Side-chain swaps in a minibinder for peptidoglycan recognition protein 3

A tyrosine on one helix of the target, Branchiostoma peptidoglycan recognition protein 3, lay against two leucines and a tyrosine of the 73-residue starting binder. Every structure and binding effect described here was predicted by computation, and none was measured.

Target sequence: GSQRWRSDGRCGPNYPAPDANPGECNPHAVDHCCSEWGWCGRETSHCTCSSCVDYSAGSSGTCPRIVSKSEWGSRATNYNVFLSLPVPKVVIHHSAGATCSTQSSCSLQVRNIQNYHMDGRGYSDIGYNFLVGNDGNVYEGRGWDRRGAHALNVNTESIGICFMGDFTSQKPTASAIAAAKSLISCGVSLGKIRSGYSLYGHRDVGSTACPGNLLYDDIKSWGRYVGAAAHHHHHH

Starting binder: MPRPNDDDDETEEGQVRNYEKLAEALRRRARPGRRPTRLQRFLLVYMAAFRADHPALFAGYPPEKDAFLARLR

Predicted structure:
Amino acid sequence: GSQRWRSDGRCGPNYPAPDANPGECNPHAVDHCCSEWGWCGRETSHCTCSSCVDYSAGSSGTCPRIVSKSEWGSRATNYNVFLSLPVPKVVIHHSAGATCSTQSSCSLQVRNIQNYHMDGRGYSDIGYNFLVGNDGNVYEGRGWDRRGAHALNVNTESIGICFMGDFTSQKPTASAIAAAKSLISCGVSLGKIRSGYSLYGHRDVGSTACPGNLLYDDIKSWGRYVGAAAHHHHHH
Amino acid sequence: MPRPNDDDDETEEGQVRNYEKLAEALRRRARPGRRPTRLQRFLLVYMAAFRADHPALFAGYPPEKDAFLARLR
């Protein structure tokens, strides 16, 4: 099975879901919080302890606003290839296209990238797990649970986050950078990203100029950046 | 509908081949006096972005093909 939660109401690392990942709680159910004792429920003891996880969309105070596929107007997709969670890697991209500074213009950019990936590249959906606009919003791509198509050889073990724009000679806005950092923290809190994750730019794991020089320089200062130190050089 | 590919492992050759397939499709639809559709213009923008991000993959790519696509935008 591909379901991320169990039918018996159990959750957490000792109660694997049918997809073999640690059991979650249905984000759309009344009982959407996992307690420290591994039960899905709706009470304070399920939702507000230090080890509790609230799976409802947008309810966590640590997660940024995520503009859903329905909100930005995604086309229909039927893609159900799942990651093994939590993932050990986060990869930062830029689109190398136009920036956008409103939810309306960023939603259009996400739709355009989706069309390019699906119609032009033959992908089953937009390739990134999430995108970030210069409006400071996060946009849902393939999401936390599904394997992306964003970086050769690391798609199976990473979350790909794309800043919309060309960041070779300019940086994303401070609000975009803050949103991406908040998203990663949210992913750690939800058990989607390992707490000891490694942060890369796309160029650290592929033959590309992505994510653009100035964004790349910025992410080198983020606390989990390890790109160059993790390389294996062919000239050893 | 493309087949699901859980790895989507595009080799460098595959990436250039996919770019070229789309470029050829757009060139075939180009006619004197005919404007590209809104979708075609968006595709051309993101193909240019991919091209700009991967200069090494396109070493030796014919300049006339690039120039033709740029004129369609």

Each candidate was made from the best design so far and compared with it.

1. The first swap, F42→G, removed a ring on the binder's second helix that rested on target N112. For this variant, predicted binding improved greatly, and the swap was kept. Glycine made no steady contact, but binder D6 gained a hydrogen bond to target S124. The bulky ring may have hindered seating against this polar spot.

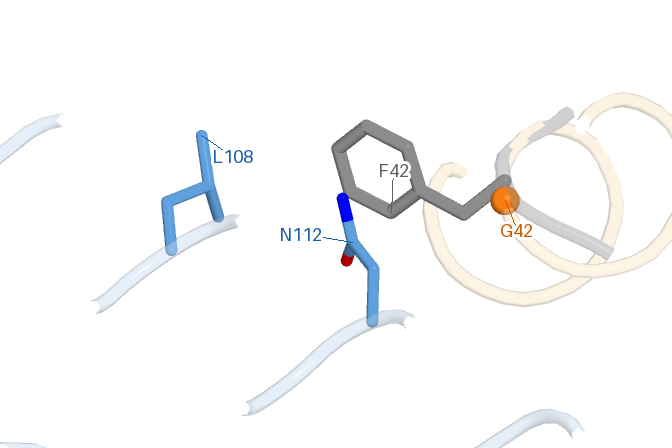
F42→G near target L108 and N112, with the old side chain gray, the new one orange and target residues blue. In every panel, a dashed line is a polar contact in that particular model; the discussion ignores those that don't recur across predictions.

2. This candidate combined E10→D, L22→F, F50→Y and H54→N. Binder E10 had formed a salt bridge with target R121, L22 had touched Y116 and G120, F50 had rested on R121, and H54 had packed and hydrogen-bonded against T208. Predicted affinity turned out lower. F22 added target D119, and Y50 added Y116 and a hydrogen bond to R121. However, the shorter D10 lost the salt bridge and N54 kept only its hydrogen bond, losses that perhaps outweighed the gains.

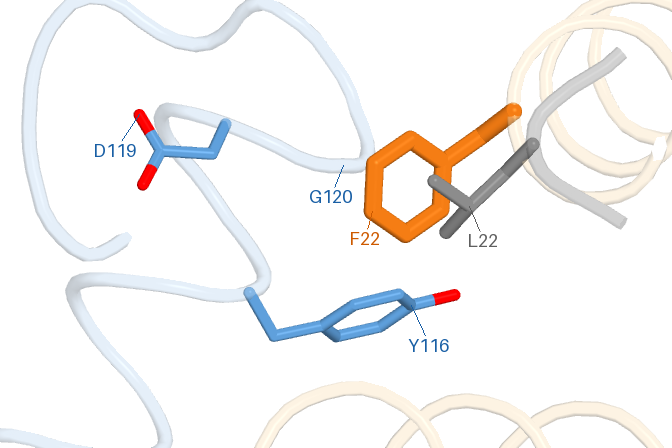
L22→F beside target Y116, D119 and G120.

3. F50→Q, on its own, replaced the binder ring lying against target R121. The variant seemed to bind far less strongly in the prediction. No reliable pose emerged, suggesting that arginine's flat, charged end favored an aromatic face over a flexible amide.

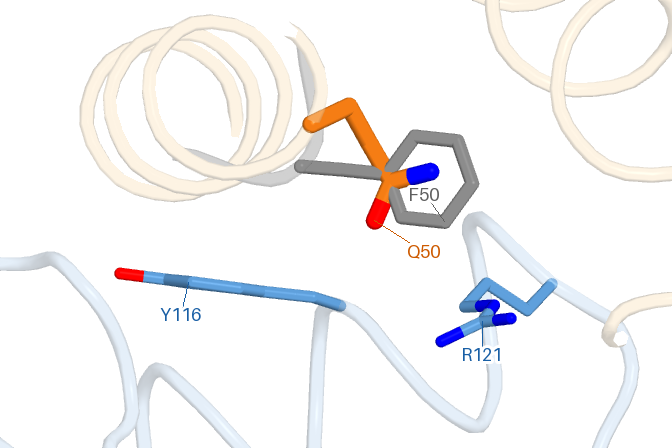
F50→Q beside target Y116 and R121.

4. M47→F changed a second-helix methionine that leaned on target Y116. Modelled binding deteriorated sharply. The complex could not be placed with confidence, possibly because a rigid ring did not fit where methionine could bend.

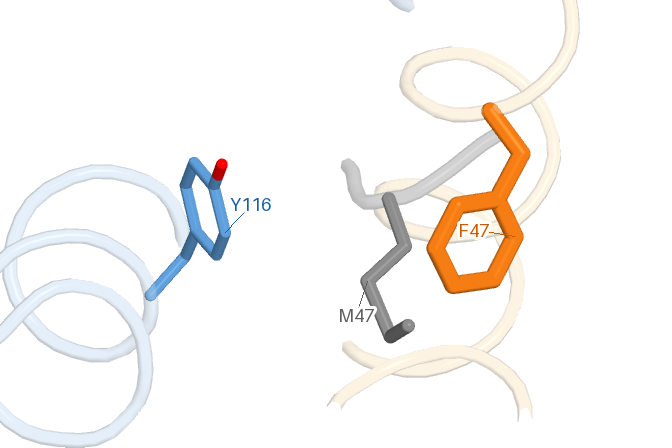
M47→F beside target Y116.

5. D7→S, D8→G, L43→R and F50→R came together. Binder D7 had grazed target R147, D8 had no steady partner, and L43 and F50 had rested on Y116 and R121, respectively. Computed affinity turned out much lower, with no dependable pose. Removing two acids and adding two arginines near an already positive R121 may have caused repulsion, though no single swap could be blamed.

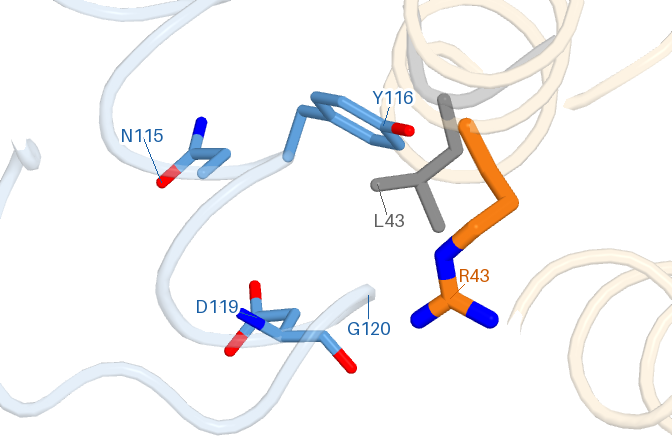
L43→R near target N115, Y116, D119 and G120, with the variant laid onto the earlier design's pose.

6. L39→Y and M47→A altered second-helix residues that touched target N115 and Y116, respectively. This candidate was predicted to bind more strongly, and both swaps were carried forward. Y39 retained N115 and reached target D119, adding packing and a hydrogen bond. A47 only brushed Y116, while binder L43 gained contact with N115. A hydroxyl suits an aspartate partner, but the smaller residue at 47 may also have helped.

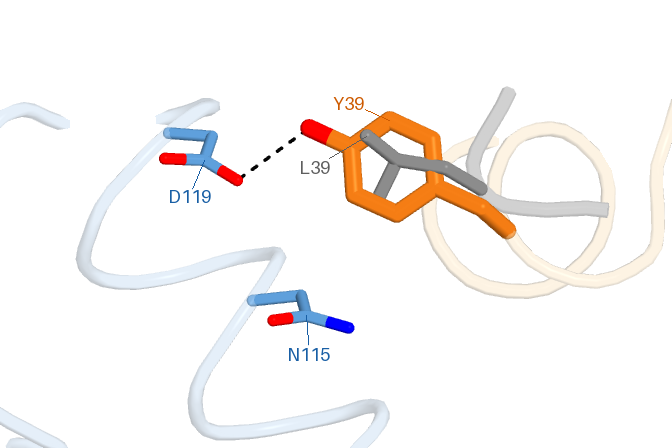
L39→Y beside target N115 and D119.

7. E12→L changed a first-helix residue that skimmed target S207, and L43→F changed the leucine lying across N115 and Y116. Binding probably deteriorated greatly, by the prediction. No trustworthy pose remained. The ring may have crowded the target helix, although the lost charge at 12 could have mattered too.

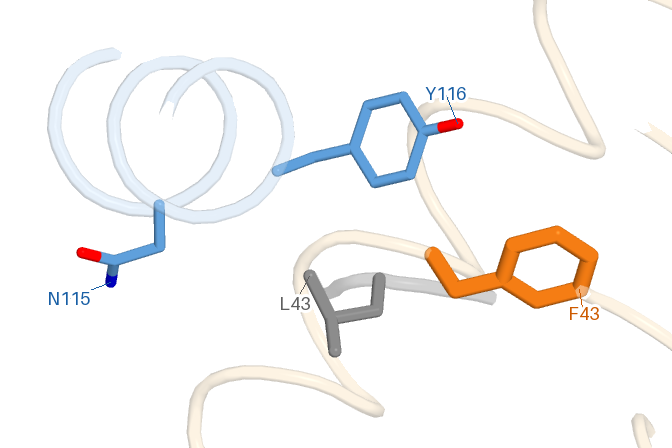
L43→F beside target N115 and Y116.

8. N5→I, in the binder's opening loop, accompanied L43→N. N5 had scarcely reached target Y79, whereas L43 had packed against N115 and Y116. Predicted affinity turned out far lower. I5 found no steady partner, N43 traded the packing for a hydrogen bond to the Y116 backbone, and binder L22 lost target G120. That bond was probably a poor substitute for leucine's nonpolar fit.

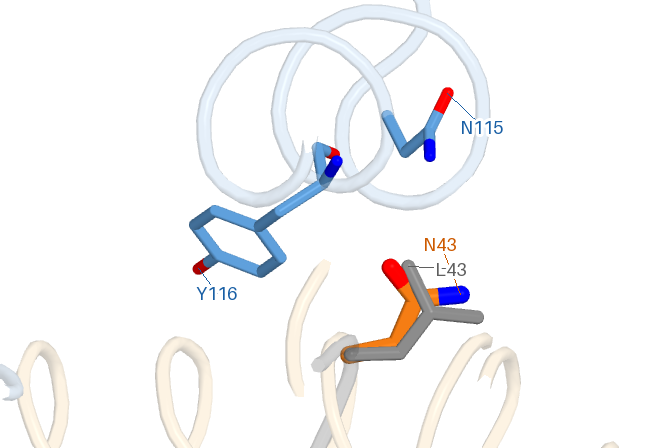
L43→N beside target N115 and Y116.

9. Y39→N replaced the binder tyrosine that lay on target N115 and D119 and hydrogen-bonded to the latter. The variant appeared to bind less strongly in the model. N39 hardly reached either residue, and binder L43 lost N115. Polarity alone seemed insufficient without tyrosine's length and surface.

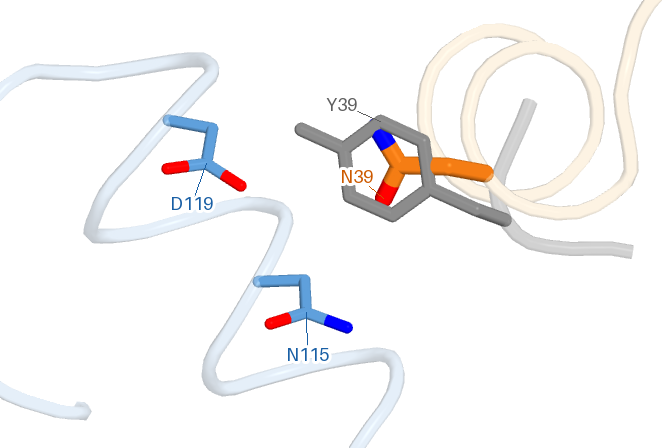
Y39→N beside target N115 and D119.

10. N18→V changed a first-helix residue that brushed target G120 and R121, while Y39→F removed the hydroxyl bonded to D119. Predicted binding deteriorated markedly. V18 packed against R121, and F39 kept its packing but lost the hydrogen bond. An aspartate left without its donor was a plausible cost, though the valine may have shared responsibility.

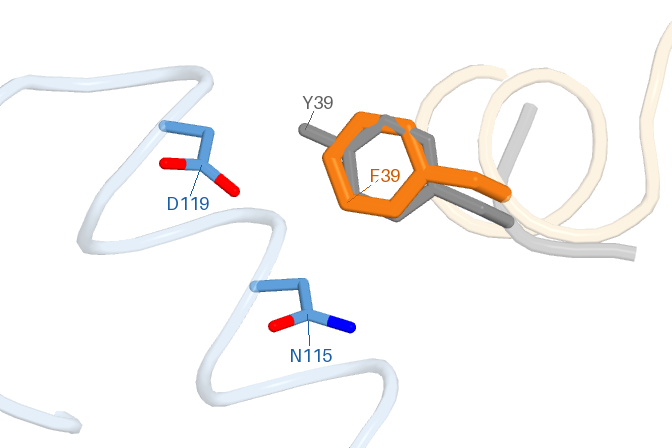
Y39→F beside target N115 and D119.

11. D53→V altered a second-helix aspartate that hydrogen-bonded to target H94, touched C210 and bonded through its backbone to T208 and A209. Computed affinity turned out far lower. Valine preserved both backbone bonds, but lost C210 and merely rested against H94. The histidine apparently needed a hydrogen-bonding partner.

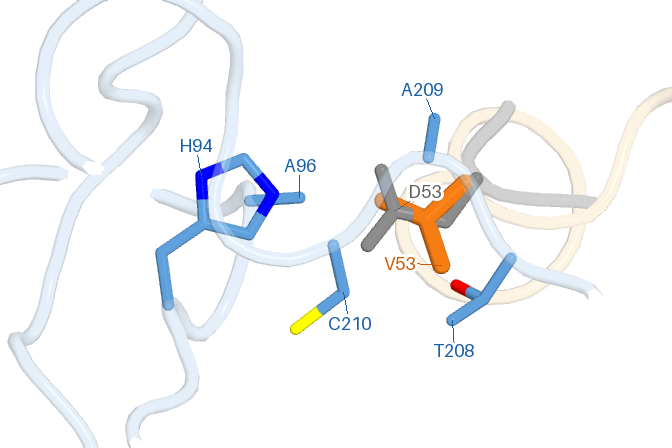
D53→V among target H94, A96, T208, A209 and C210.

12. This candidate carried D6→E, E10→Q, L22→F and F50→Y. Binder D6 had touched target Y123 and bonded to S124 and R142, and E10 had bonded to R121 and Y123. L22 had rested on Y116 and G120, and F50 on R121. The variant was predicted to bind about as strongly, and was not adopted. The pose shifted, and E6 and Q10 lost those bonds, while F22 kept leucine's partners. In possible compensation, Y50 added Y116 and a hydrogen bond to R121, binder D9 formed a salt bridge with R121, and binder P4 met G120 and R121.

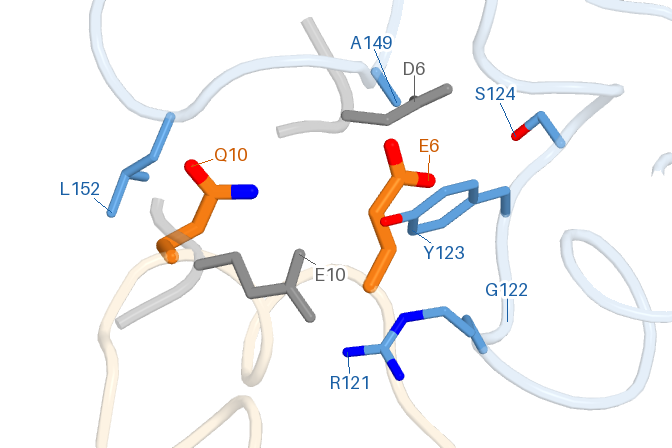
D6→E and E10→Q near target R121, Y123, S124 and L152, with the old binder laid onto the new pose.

13. Y46→I replaced a second-helix tyrosine that touched target G97, N112, I113 and Y116 and hydrogen-bonded to Q109. Modelled binding deteriorated steeply. Isoleucine lost G97 and Q109, although binder N18 gained contacts with R121 and F50 with Y116. Its branched shape may have fitted poorly, occupying space without supplying tyrosine's hydrogen bond.

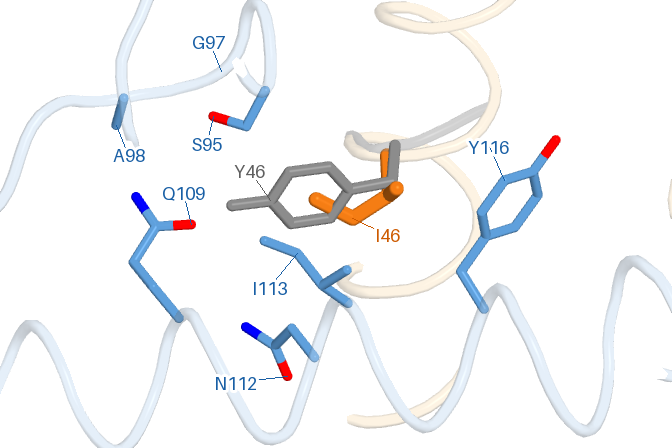
Y46→I near target G97, Q109, N112, I113 and Y116.

14. P4→R, N5→S, V16→L and Y46→G were made together. Binder P4 and N5 had grazed target Y79, V16 had no steady partner, and Y46 held the contacts just described. Predicted affinity turned out higher, and all four swaps were kept. R4, S5 and L16 made no steady contacts. The pose shifted, the G46 backbone hydrogen-bonded to target Y116, and binder E10 packed against Y123. Removing the side chain entirely may have let the helix settle as isoleucine could not, but glycine was never tested alone here.

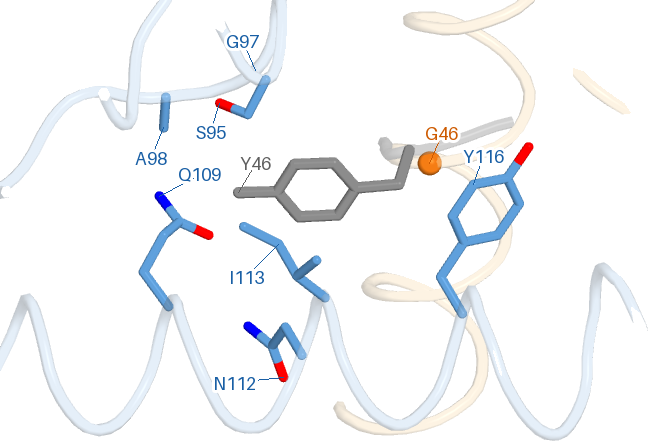
Y46→G near target G97, Q109, N112, I113 and Y116.

15. D6→Q, L43→I, A49→S and D53→L were combined. Binder D6 had touched target Y123 and A149 and bonded to S124 and R142, L43 had lain on N115 and Y116, A49 on A96, and D53 had bonded to H94, T208 and A209. The candidate was predicted to bind far less strongly. In a shifted pose, Q6 lost its bonds, I43 lost Y116, S49 barely met A96, and L53 lost H94 while keeping its backbone bonds. The G46 hydrogen bond and packing by binder E10 and H54 also vanished, so the damage probably had several sources.

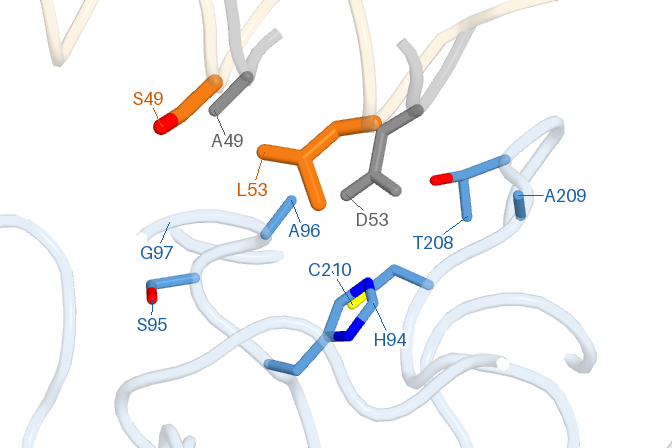
D53→L and A49→S near target H94, A96, T208, A209 and C210.

Candidate 14 was the best overall, carrying P4→R, N5→S, V16→L, L39→Y, F42→G, Y46→G and M47→A. Its modelled interface was confident, and its predicted binding was far better than that of the start.

Final binder: MPRRSDDDDETEEGQLRNYEKLAEALRRRARPGRRPTRYQRGLLVGAAAFRADHPALFAGYPPEKDAFLARLR

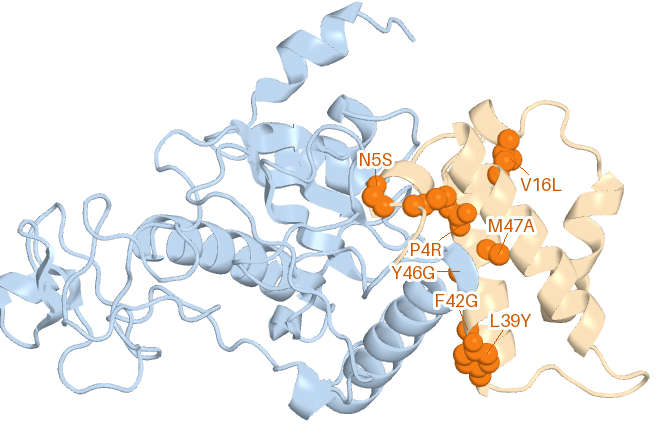
The final complex, with the target pale blue, the binder pale orange and side chains that differ from the start as orange spheres.

Along the target helix bearing Y116, the predictions favored a binder tyrosine at 39 to reach D119, leucine at 43 across N115 and Y116, and little bulk at 42, 46 and 47. The evidence for small residues was direct at 42, but came from combined swaps at 46 and 47. Binder L22 covered Y116 and G120, and A49 sat against A96.

Elsewhere, the predictions favored an aromatic ring at 50 against target R121 and aspartate at 53 for H94, with its backbone bonded to T208 and A209. Binder D6 engaged S124 and R142, and E10 ended up bonded to H150 and N155, although one shifted pose tolerated replacing both. The clearest things to avoid were a short amide at 39, isoleucine at 46, phenylalanine at 47, glutamine at 50 and valine at 53. Every candidate that replaced L43 also fared far worse in the predictions, though always alongside other swaps.